Scientist: An asparagine sits on a helix at this site of the target, a probable nicotinate-nucleotide adenylyltransferase from an Opitutae bacterium. We start with that protein and a 94-residue minibinder.

Target: MPCDSTMPSSPDPSIHRIGFLGGTFDPIHQGHVSLALEAANAFSFQRVLLCPAYQAPLRDDQPFFSGEDRLAMVESVAANYSVLQTYDYEIRKQKTCYTFETLQSVQRDYPQSKVFLLIGDDQFIQFDKWKFNQKIMEHFDLLVFNRNQDNSSSEDHCNFPKDKIHFLQNDFFSHSSTEVRNLIKRGLEIKSLLHPSVYNYMKQKQLIPSKAQ

Starting binder: EEPPSDAALALLAARKAAHLASKDPELRRRFLRRFVRAYRRRLKNPSPAARELFSLSDDEYVRRGDEYLEKYGPYAPKSRRYRAFFRFALSLLL

Modelled complex:
Amino acid sequence: MPCDSTMPSSPDPSIHRIGFLGGTFDPIHQGHVSLALEAANAFSFQRVLLCPAYQAPLRDDQPFFSGEDRLAMVESVAANYSVLQTYDYEIRKQKTCYTFETLQSVQRDYPQSKVFLLIGDDQFIQFDKWKFNQKIMEHFDLLVFNRNQDNSSSEDHCNFPKDKIHFLQNDFFSHSSTEVRNLIKRGLEIKSLLHPSVYNYMKQKQLIPSKAQ
Amino acid sequence: EEPPSDAALALLAARKAAHLASKDPELRRRFLRRFVRAYRRRLKNPSPAARELFSLSDDEYVRRGDEYLEKYGPYAPKSRRYRAFFRFALSLLL
Repeated sequence: MPCDSTMPSSPDPSIHRIGFLGGTFDPIHQGHVSLALEAANAFSFQRVLLCPAYQAPLRDDQPFFSGEDRLAMVESVAANYSVLQTYDYEIRKQKTCYTFETLQSVQRDYPQSKVFLLIGDDQFIQFDKWKFNQKIMEHFDLLVFNRNQDNSSSEDHCNFPKDKIHFLQNDFFSHSSTEVRNLIKRGLEIKSLLHPSVYNYMKQKQLIPSKAQ
Repeated sequence: EEPPSDAALALLAARKAAHLASKDPELRRRFLRRFVRAYRRRLKNPSPAARELFSLSDDEYVRRGDEYLEKYGPYAPKSRRYRAFFRFALSLLL
């Protein structure tokens, strides 16, 4: 019997609440996965879309892994959790995308869903400087999560409708894509920082030495 | 209405985690059994509700999880106890 894991993208009317988590995912790590699952639990998302960015925000800050490898690693994780799904829009566009444009694409794919943009508390502090911030708030909700800092003044930066801004009560996580990349460069052990599917992908694609631990 | 026991919150949290992880009913059942065994190992003096939970079959874990979702689902996510059980269940998935 053929195993078809690539479901058609036809609208599912039971999907009413969608979380959207953008990031470079260079690479995706267990902190990303834990965050997405906690958000889905707390806000009853039927899907959390994991959307790798094409490029880092700065020109001289190129991603360590190719867009195709980052997308494949995110997909290898998402395939293990029914609520997680990869969103390849930004990689396919092959350019830096404004978040509003990507969210519009999500809304077109899920016209009956309420879409929540997940951003870290560090990004939220600067959200009033984002391009299209007002248009984002007109059409979408924010879900702000704890990243790596205790910022008790986050609510003081709210110049937007408070009923559209939500806060996740998640633990700070210690995982870092930068730490993973640094360990790879040094030839040190990374297996425990990664989802097993990601680690296996890296080995199969020879993105790490076959004897690295 | 009477507040849920820790055992009810624990099973509800495990059900929620199982459904986030898989649509396959057999994988969900296996996860519930695995969770209950791990939960049992954490208790030194289980309450009557916990002892009842430990006596159930795998099919009864599924049925009880569905009942608790119907009864407590609207407000369980606000409970610190529920969130702690969910993070425990999550640790078994990751």

How do they meet?

Colleague: The binder's first and fifth helices lie against the target helix carrying that residue, Asn41, and reach the neighbouring loops. All structures and binding effects here are computed, so take them as plausible estimates rather than measurements. Each variant is compared with the baseline, the best design so far.

Scientist: What does K23L do in the binder?

Colleague: It is predicted to bind more weakly. Lys23, in the loop after the first helix, rests against the target's Ser82 and near the like-charged Arg47. Leucine removes that charge, yet the variant has no reliable placement on the target. This spot may prefer a flexible, polar side chain.

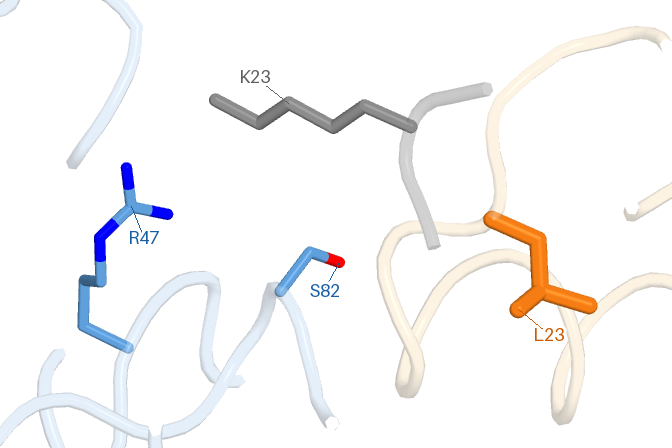
K23L overlaid on the baseline pose near Arg47 and Ser82, with the old side chain gray, the new one orange and target residues blue, as in all close-ups. In every panel, a dashed line is a polar contact in that particular model; the text goes by what most predictions agree on, which may be fewer bonds.

Scientist: And L20M, in the first helix?

Colleague: That ranks worse. Leu20 nestles against the target's Ala40, Asn41 and Val83, while its backbone hydrogen-bonds to Ser82 and Val83. With methionine the docking becomes uncertain, perhaps because an unbranched chain fills that space less snugly.

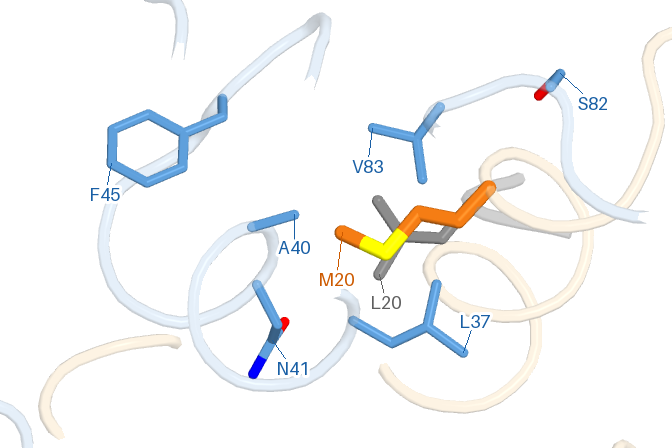
L20M among the target's Leu37, Ala40, Asn41, Phe45, Ser82 and Val83.

Scientist: What about L20I?

Colleague: It is expected to reduce affinity, and no dependable pose emerges. Isoleucine matches leucine in size but branches next to the backbone, which suggests that shape matters here beyond hydrophobicity.

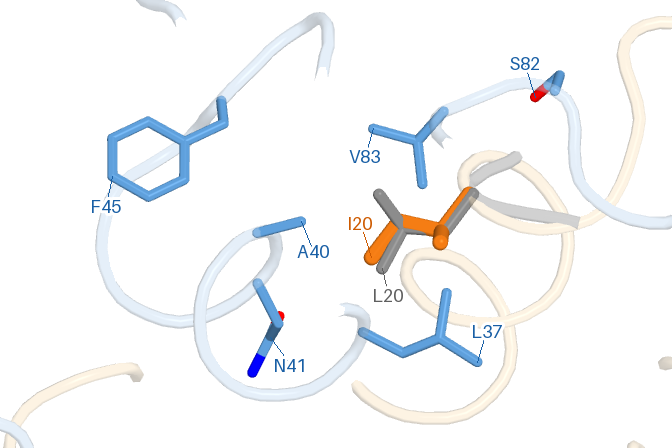
L20I beside the target's Ala40, Asn41, Ser82 and Val83.

Scientist: How does L94Q fare, at the binder's C-terminus?

Colleague: It ranks about the same, so Leu94 stays. The leucine leans on the target's Val33, whereas glutamine only grazes Gln30. Meanwhile the binder's Leu20 gains contact with the target's Leu37. The chain end seems to tolerate a polar residue.

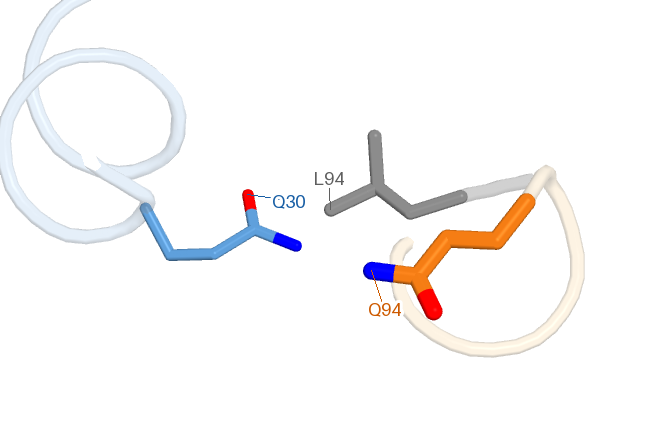
L94Q near the target's Gln30, with the old binder overlaid on the new pose.

Scientist: What happens with K23Y?

Colleague: Weaker binding is predicted, with no settled position on the target. Like leucine, tyrosine removes the charge near the target's Arg47, but its rigid ring may be a poor substitute for lysine against Ser82.

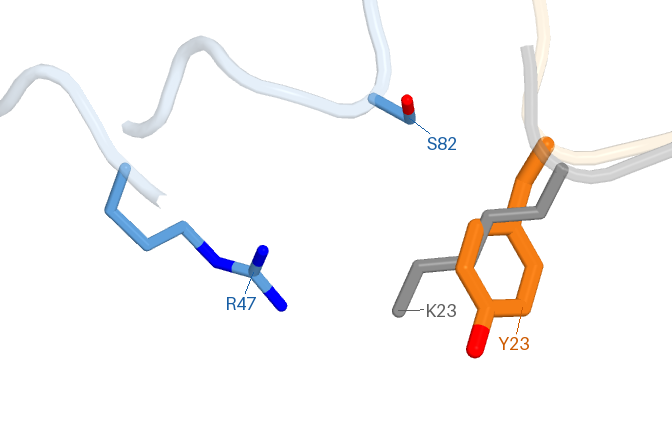
K23Y overlaid on the baseline pose beside the target's Arg47 and Ser82.

Scientist: Suppose K23L comes with Y82Q and L93F?

Colleague: The trio ranks worse and cannot be placed with confidence. In the baseline's fifth helix, Tyr82 hydrogen-bonds to the target's Asn41, and Leu93 brushes its Tyr81. Glutamine may lack the reach for that bond, but K23L is already unfavourable alone, so neither of the others can be singled out.

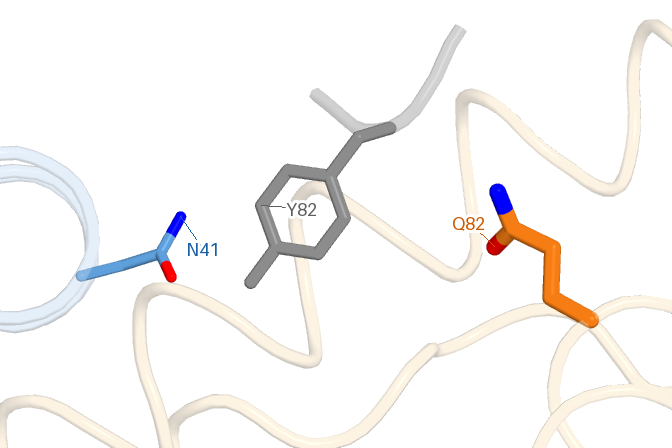
Y82Q overlaid on the baseline pose next to the target's Asn41.

Scientist: And L93I alone?

Colleague: This mutation is expected to reduce affinity. Leu93 has only a glancing contact with the target's Tyr81, yet the isoleucine variant's pose is unreliable. So light a contact doesn't explain the result.

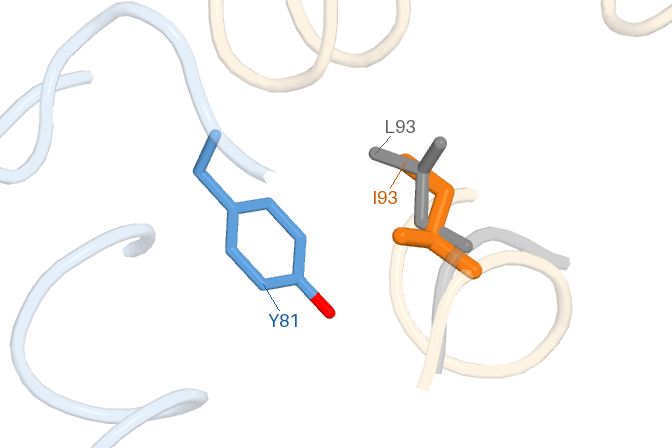
L93I beside the target's Tyr81.

Scientist: What about K16R, L20Y and L94I together?

Colleague: They are predicted to bind more weakly, without a convincing docked arrangement. They replace Lys16, which hydrogen-bonds to both the side chain and backbone of the target's Asn41, along with the leucines against Ala40 and Val33. Tyrosine may crowd the space Leu20 occupies, though the three effects can't be separated.

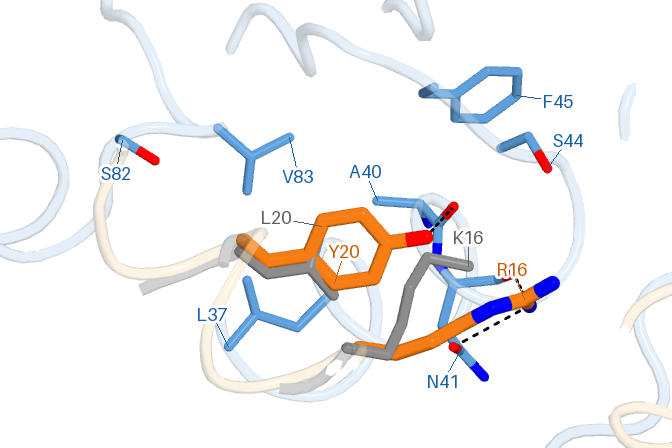
L20Y and K16R with the target's Leu37, Ala40, Asn41, Ser44, Phe45, Ser82 and Val83.

Scientist: How does F86L compare?

Colleague: It ranks worse, and the binding geometry is left in doubt. Phe86, on the fifth helix, covers the target's Leu37 and Asn41. Leucine is also hydrophobic, but probably lacks the broad, flat surface needed to span both.

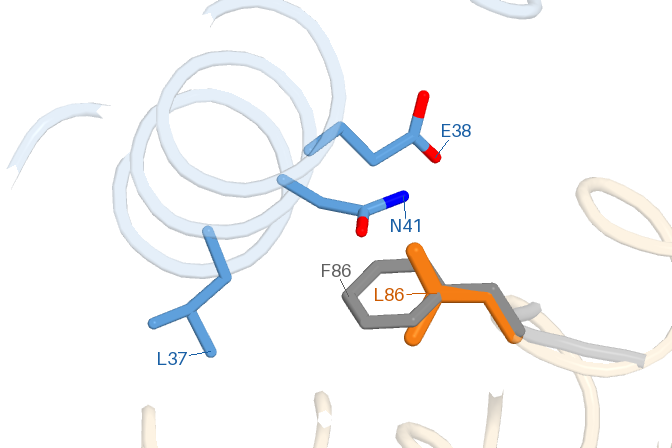
F86L overlaid on the baseline pose against the target's Leu37, Glu38 and Asn41.

Scientist: And R87E, next door?

Colleague: Reduced affinity is expected, and no trustworthy complex emerges. Arg87 forms a salt bridge with the target's Glu38 and a hydrogen bond to the Gln169 backbone. Glutamate would put one negative charge against another and could not donate that bond.

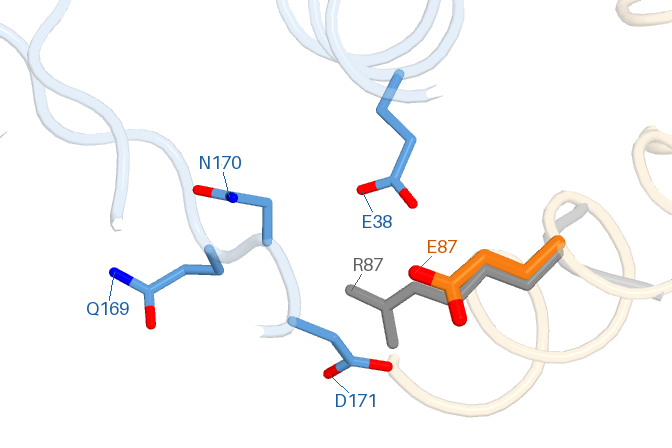
R87E overlaid on the baseline pose near the target's Glu38, Gln169, Asn170 and Asp171.

Scientist: What of R87L with L93F?

Colleague: The pair ranks worse, again with uncertain docking. Leucine brings no repulsion, but it cannot reproduce Arg87's bonds to the target's Glu38 and Gln169. That loss is a plausible cause, although the larger Phe93 near the target's Tyr81 could contribute.

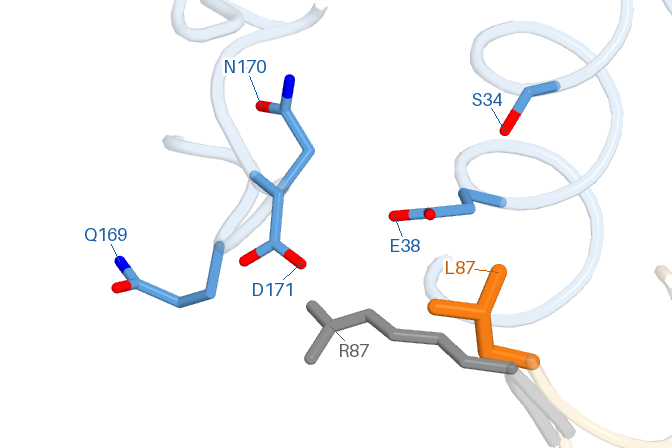
R87L overlaid on the baseline pose near the target's Ser34, Glu38, Gln169 and Asp171.

Scientist: What does K16S do?

Colleague: It is predicted to bind far more tightly and becomes the baseline. Serine gives up lysine's hydrogen bonds to the target's Asn41 and only skims that residue. Elsewhere, the binder's Leu20 gains contact with Leu37, and its Arg83 with Gln169. Perhaps the long lysine keeps the helices from settling onto the target, at a cost greater than its bonds are worth.

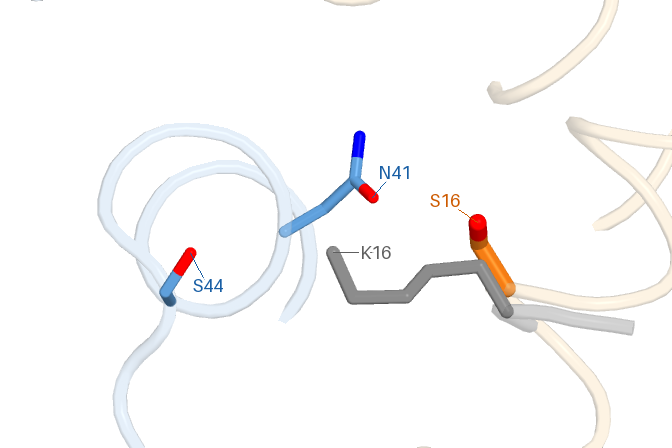
K16S beside the target's Asn41 and Ser44.

Scientist: From there, how about K23R, Y82F and F86G?

Colleague: That combination ranks worse. Arg23 keeps a positive charge near the target's Arg47. Phe82, lacking the hydroxyl, loses both the hydrogen bond and the packing with Asn41. Gly86 has little more than a touch of Asn41, where the ring covered Leu37, Glu38 and Asn41. The binder's His19 gains a backbone hydrogen bond to Ser82, but the new packing by Leu20 and Arg83 disappears. Uncovering the target helix probably matters, though no mutation is isolated.

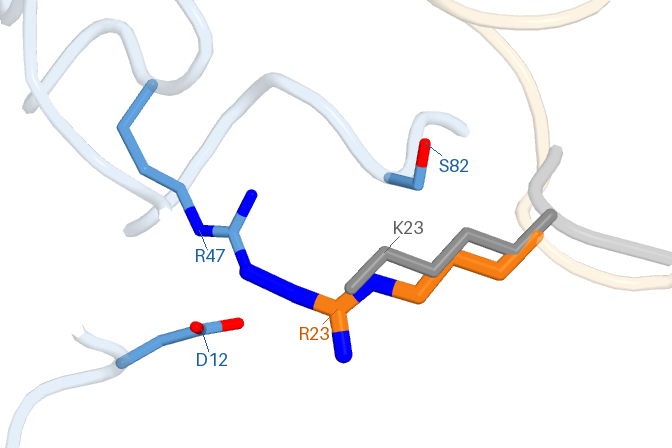
K23R near the target's Asp12, Arg47 and Ser82.

Scientist: And S16L with R83S?

Colleague: They are expected to reduce affinity greatly, and no credible pose remains. Leucine puts bulk back beside the target's Asn41, while serine is probably too short to replace Arg83, which lies against Gln169 and hydrogen-bonds to its backbone. Either could be responsible.

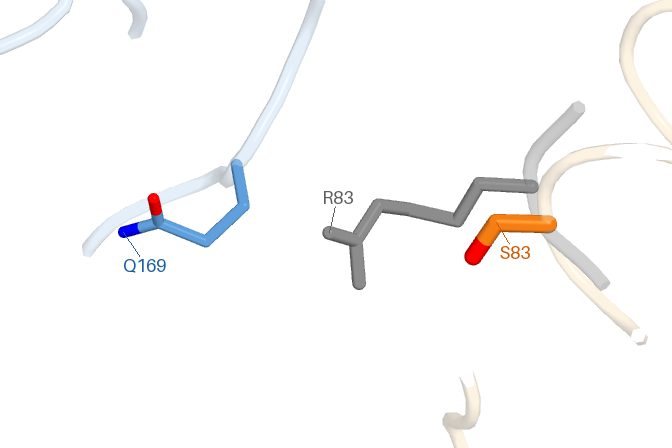
R83S beside the target's Gln169.

Scientist: What about A17L and H19E, in the first helix?

Colleague: This variant is expected to enhance affinity, and both mutations carry forward. Ala17 has no consistent contact, whereas Leu17 reaches the target's Leu37. Glu19, like the histidine, only brushes Ser82. The binder's Leu93 trades a backbone hydrogen bond to Tyr81 for packing against it, while Leu20 loses Leu37 and Arg87 loses its packing with Glu38. The new hydrophobic contact is an appealing explanation, but the credit belongs to the pair.

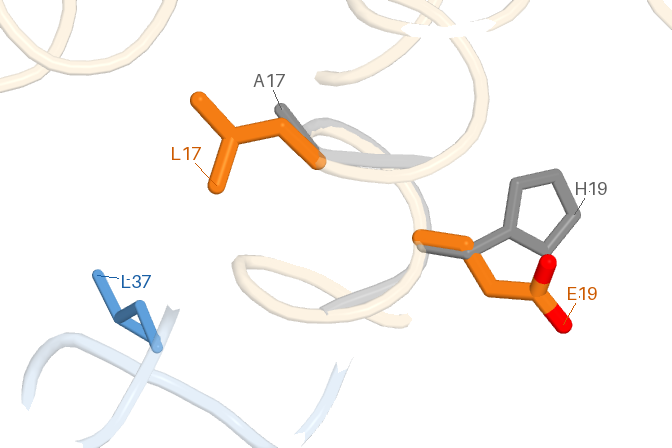
H19E and A17L with the target's Leu37.

Scientist: How do Y61R, E67R and Y75A fare, in the fourth helix?

Colleague: Together they rank better and join the baseline. None of these positions keeps a lasting contact with the target before or after, and the binder's Arg83 loses its hydrogen bond to the Gln169 backbone. The contacts don't account for the gain, which might come through the binder's own fold or charge.

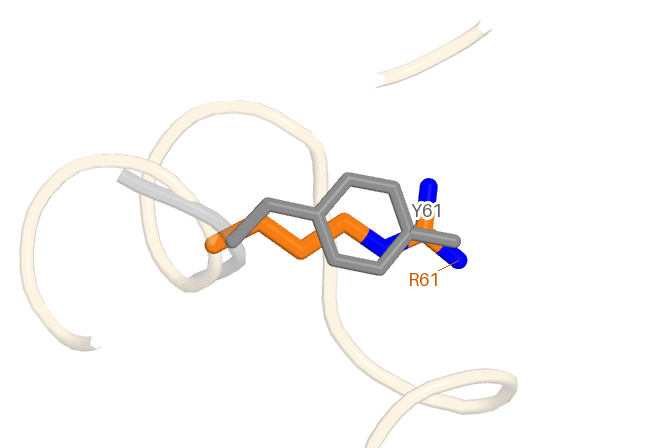
Y61R, with no target residue close enough to be drawn.

Scientist: And F86V?

Colleague: Binding is predicted to be weaker. Valine only grazes the target's Asn41, where phenylalanine spans Leu37, Glu38 and Asn41. The binder's Arg83 takes over from Arg87 in bonding to the Gln169 backbone, and Leu93 regains its backbone bond to Tyr81 as Leu94 loses contact there. As with leucine and glycine, a smaller residue seems to leave too much uncovered.

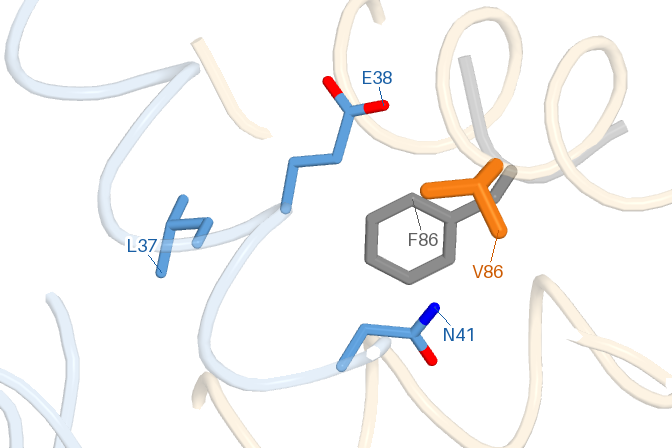
F86V against the target's Leu37, Glu38 and Asn41.

Scientist: What does V62E do?

Colleague: Predicted affinity is essentially unchanged, and Val62 stays. Neither side chain at this fourth-helix position holds any contact with the target. Two hydrogen bonds drop out elsewhere, from the binder's Leu20 to Ser82 and from Arg87 to Gln169, without an evident cost.

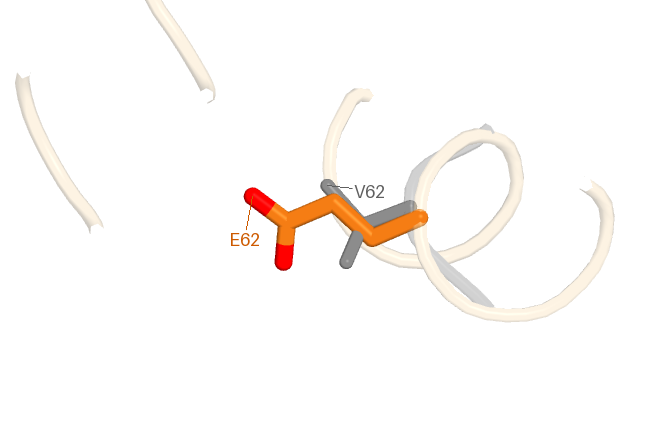
V62E, with no target residue near enough to be shown.

Scientist: Which design is best overall?

Colleague: The one carrying K16S, A17L, H19E, Y61R, E67R and Y75A. It ranks far better than the start, and its interface is predicted with confidence.

Final binder: EEPPSDAALALLAARSLAELASKDPELRRRFLRRFVRAYRRRLKNPSPAARELFSLSDDERVRRGDRYLEKYGPAAPKSRRYRAFFRFALSLLL

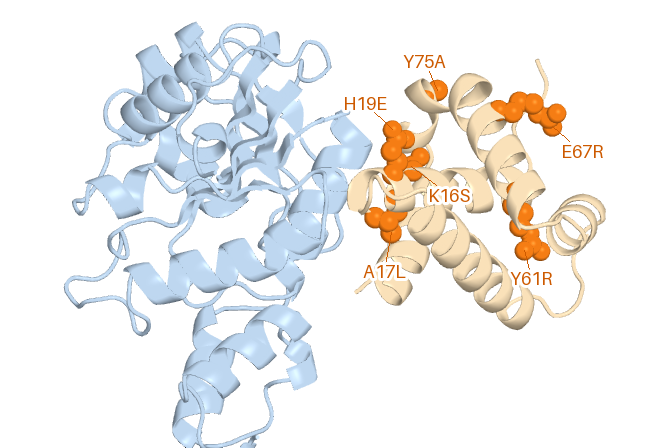
The whole final complex, with the target pale blue, the binder pale orange and side chains that differ from the start as orange spheres.

Scientist: So what does this target want from a binder?

Colleague: The predictions favor hydrophobic cover over the target helix around Leu37 and Asn41. The binder supplies it with Leu17, Leu90, an aromatic ring at 86 and specifically leucine at 20. The backbones of binder residues 20 and 21 hydrogen-bond to the target loop around Ser82, and the binder's Tyr82 hydrogen-bonds to Asn41. Position 16 does best with a small serine, even at the price of hydrogen bonds.

At the edges, the predictions favor arginine at 87, which pairs with the target's Glu38 and Asp171, with Arg83 against Gln169, Lys23 by Ser82 and Leu93 by Tyr81. Position 94 appears more forgiving. The things to avoid are bulk at 16, a reshaped side chain at 20 or 93, leucine or tyrosine at 23, a smaller residue at 86 and the loss of positive charge at 87.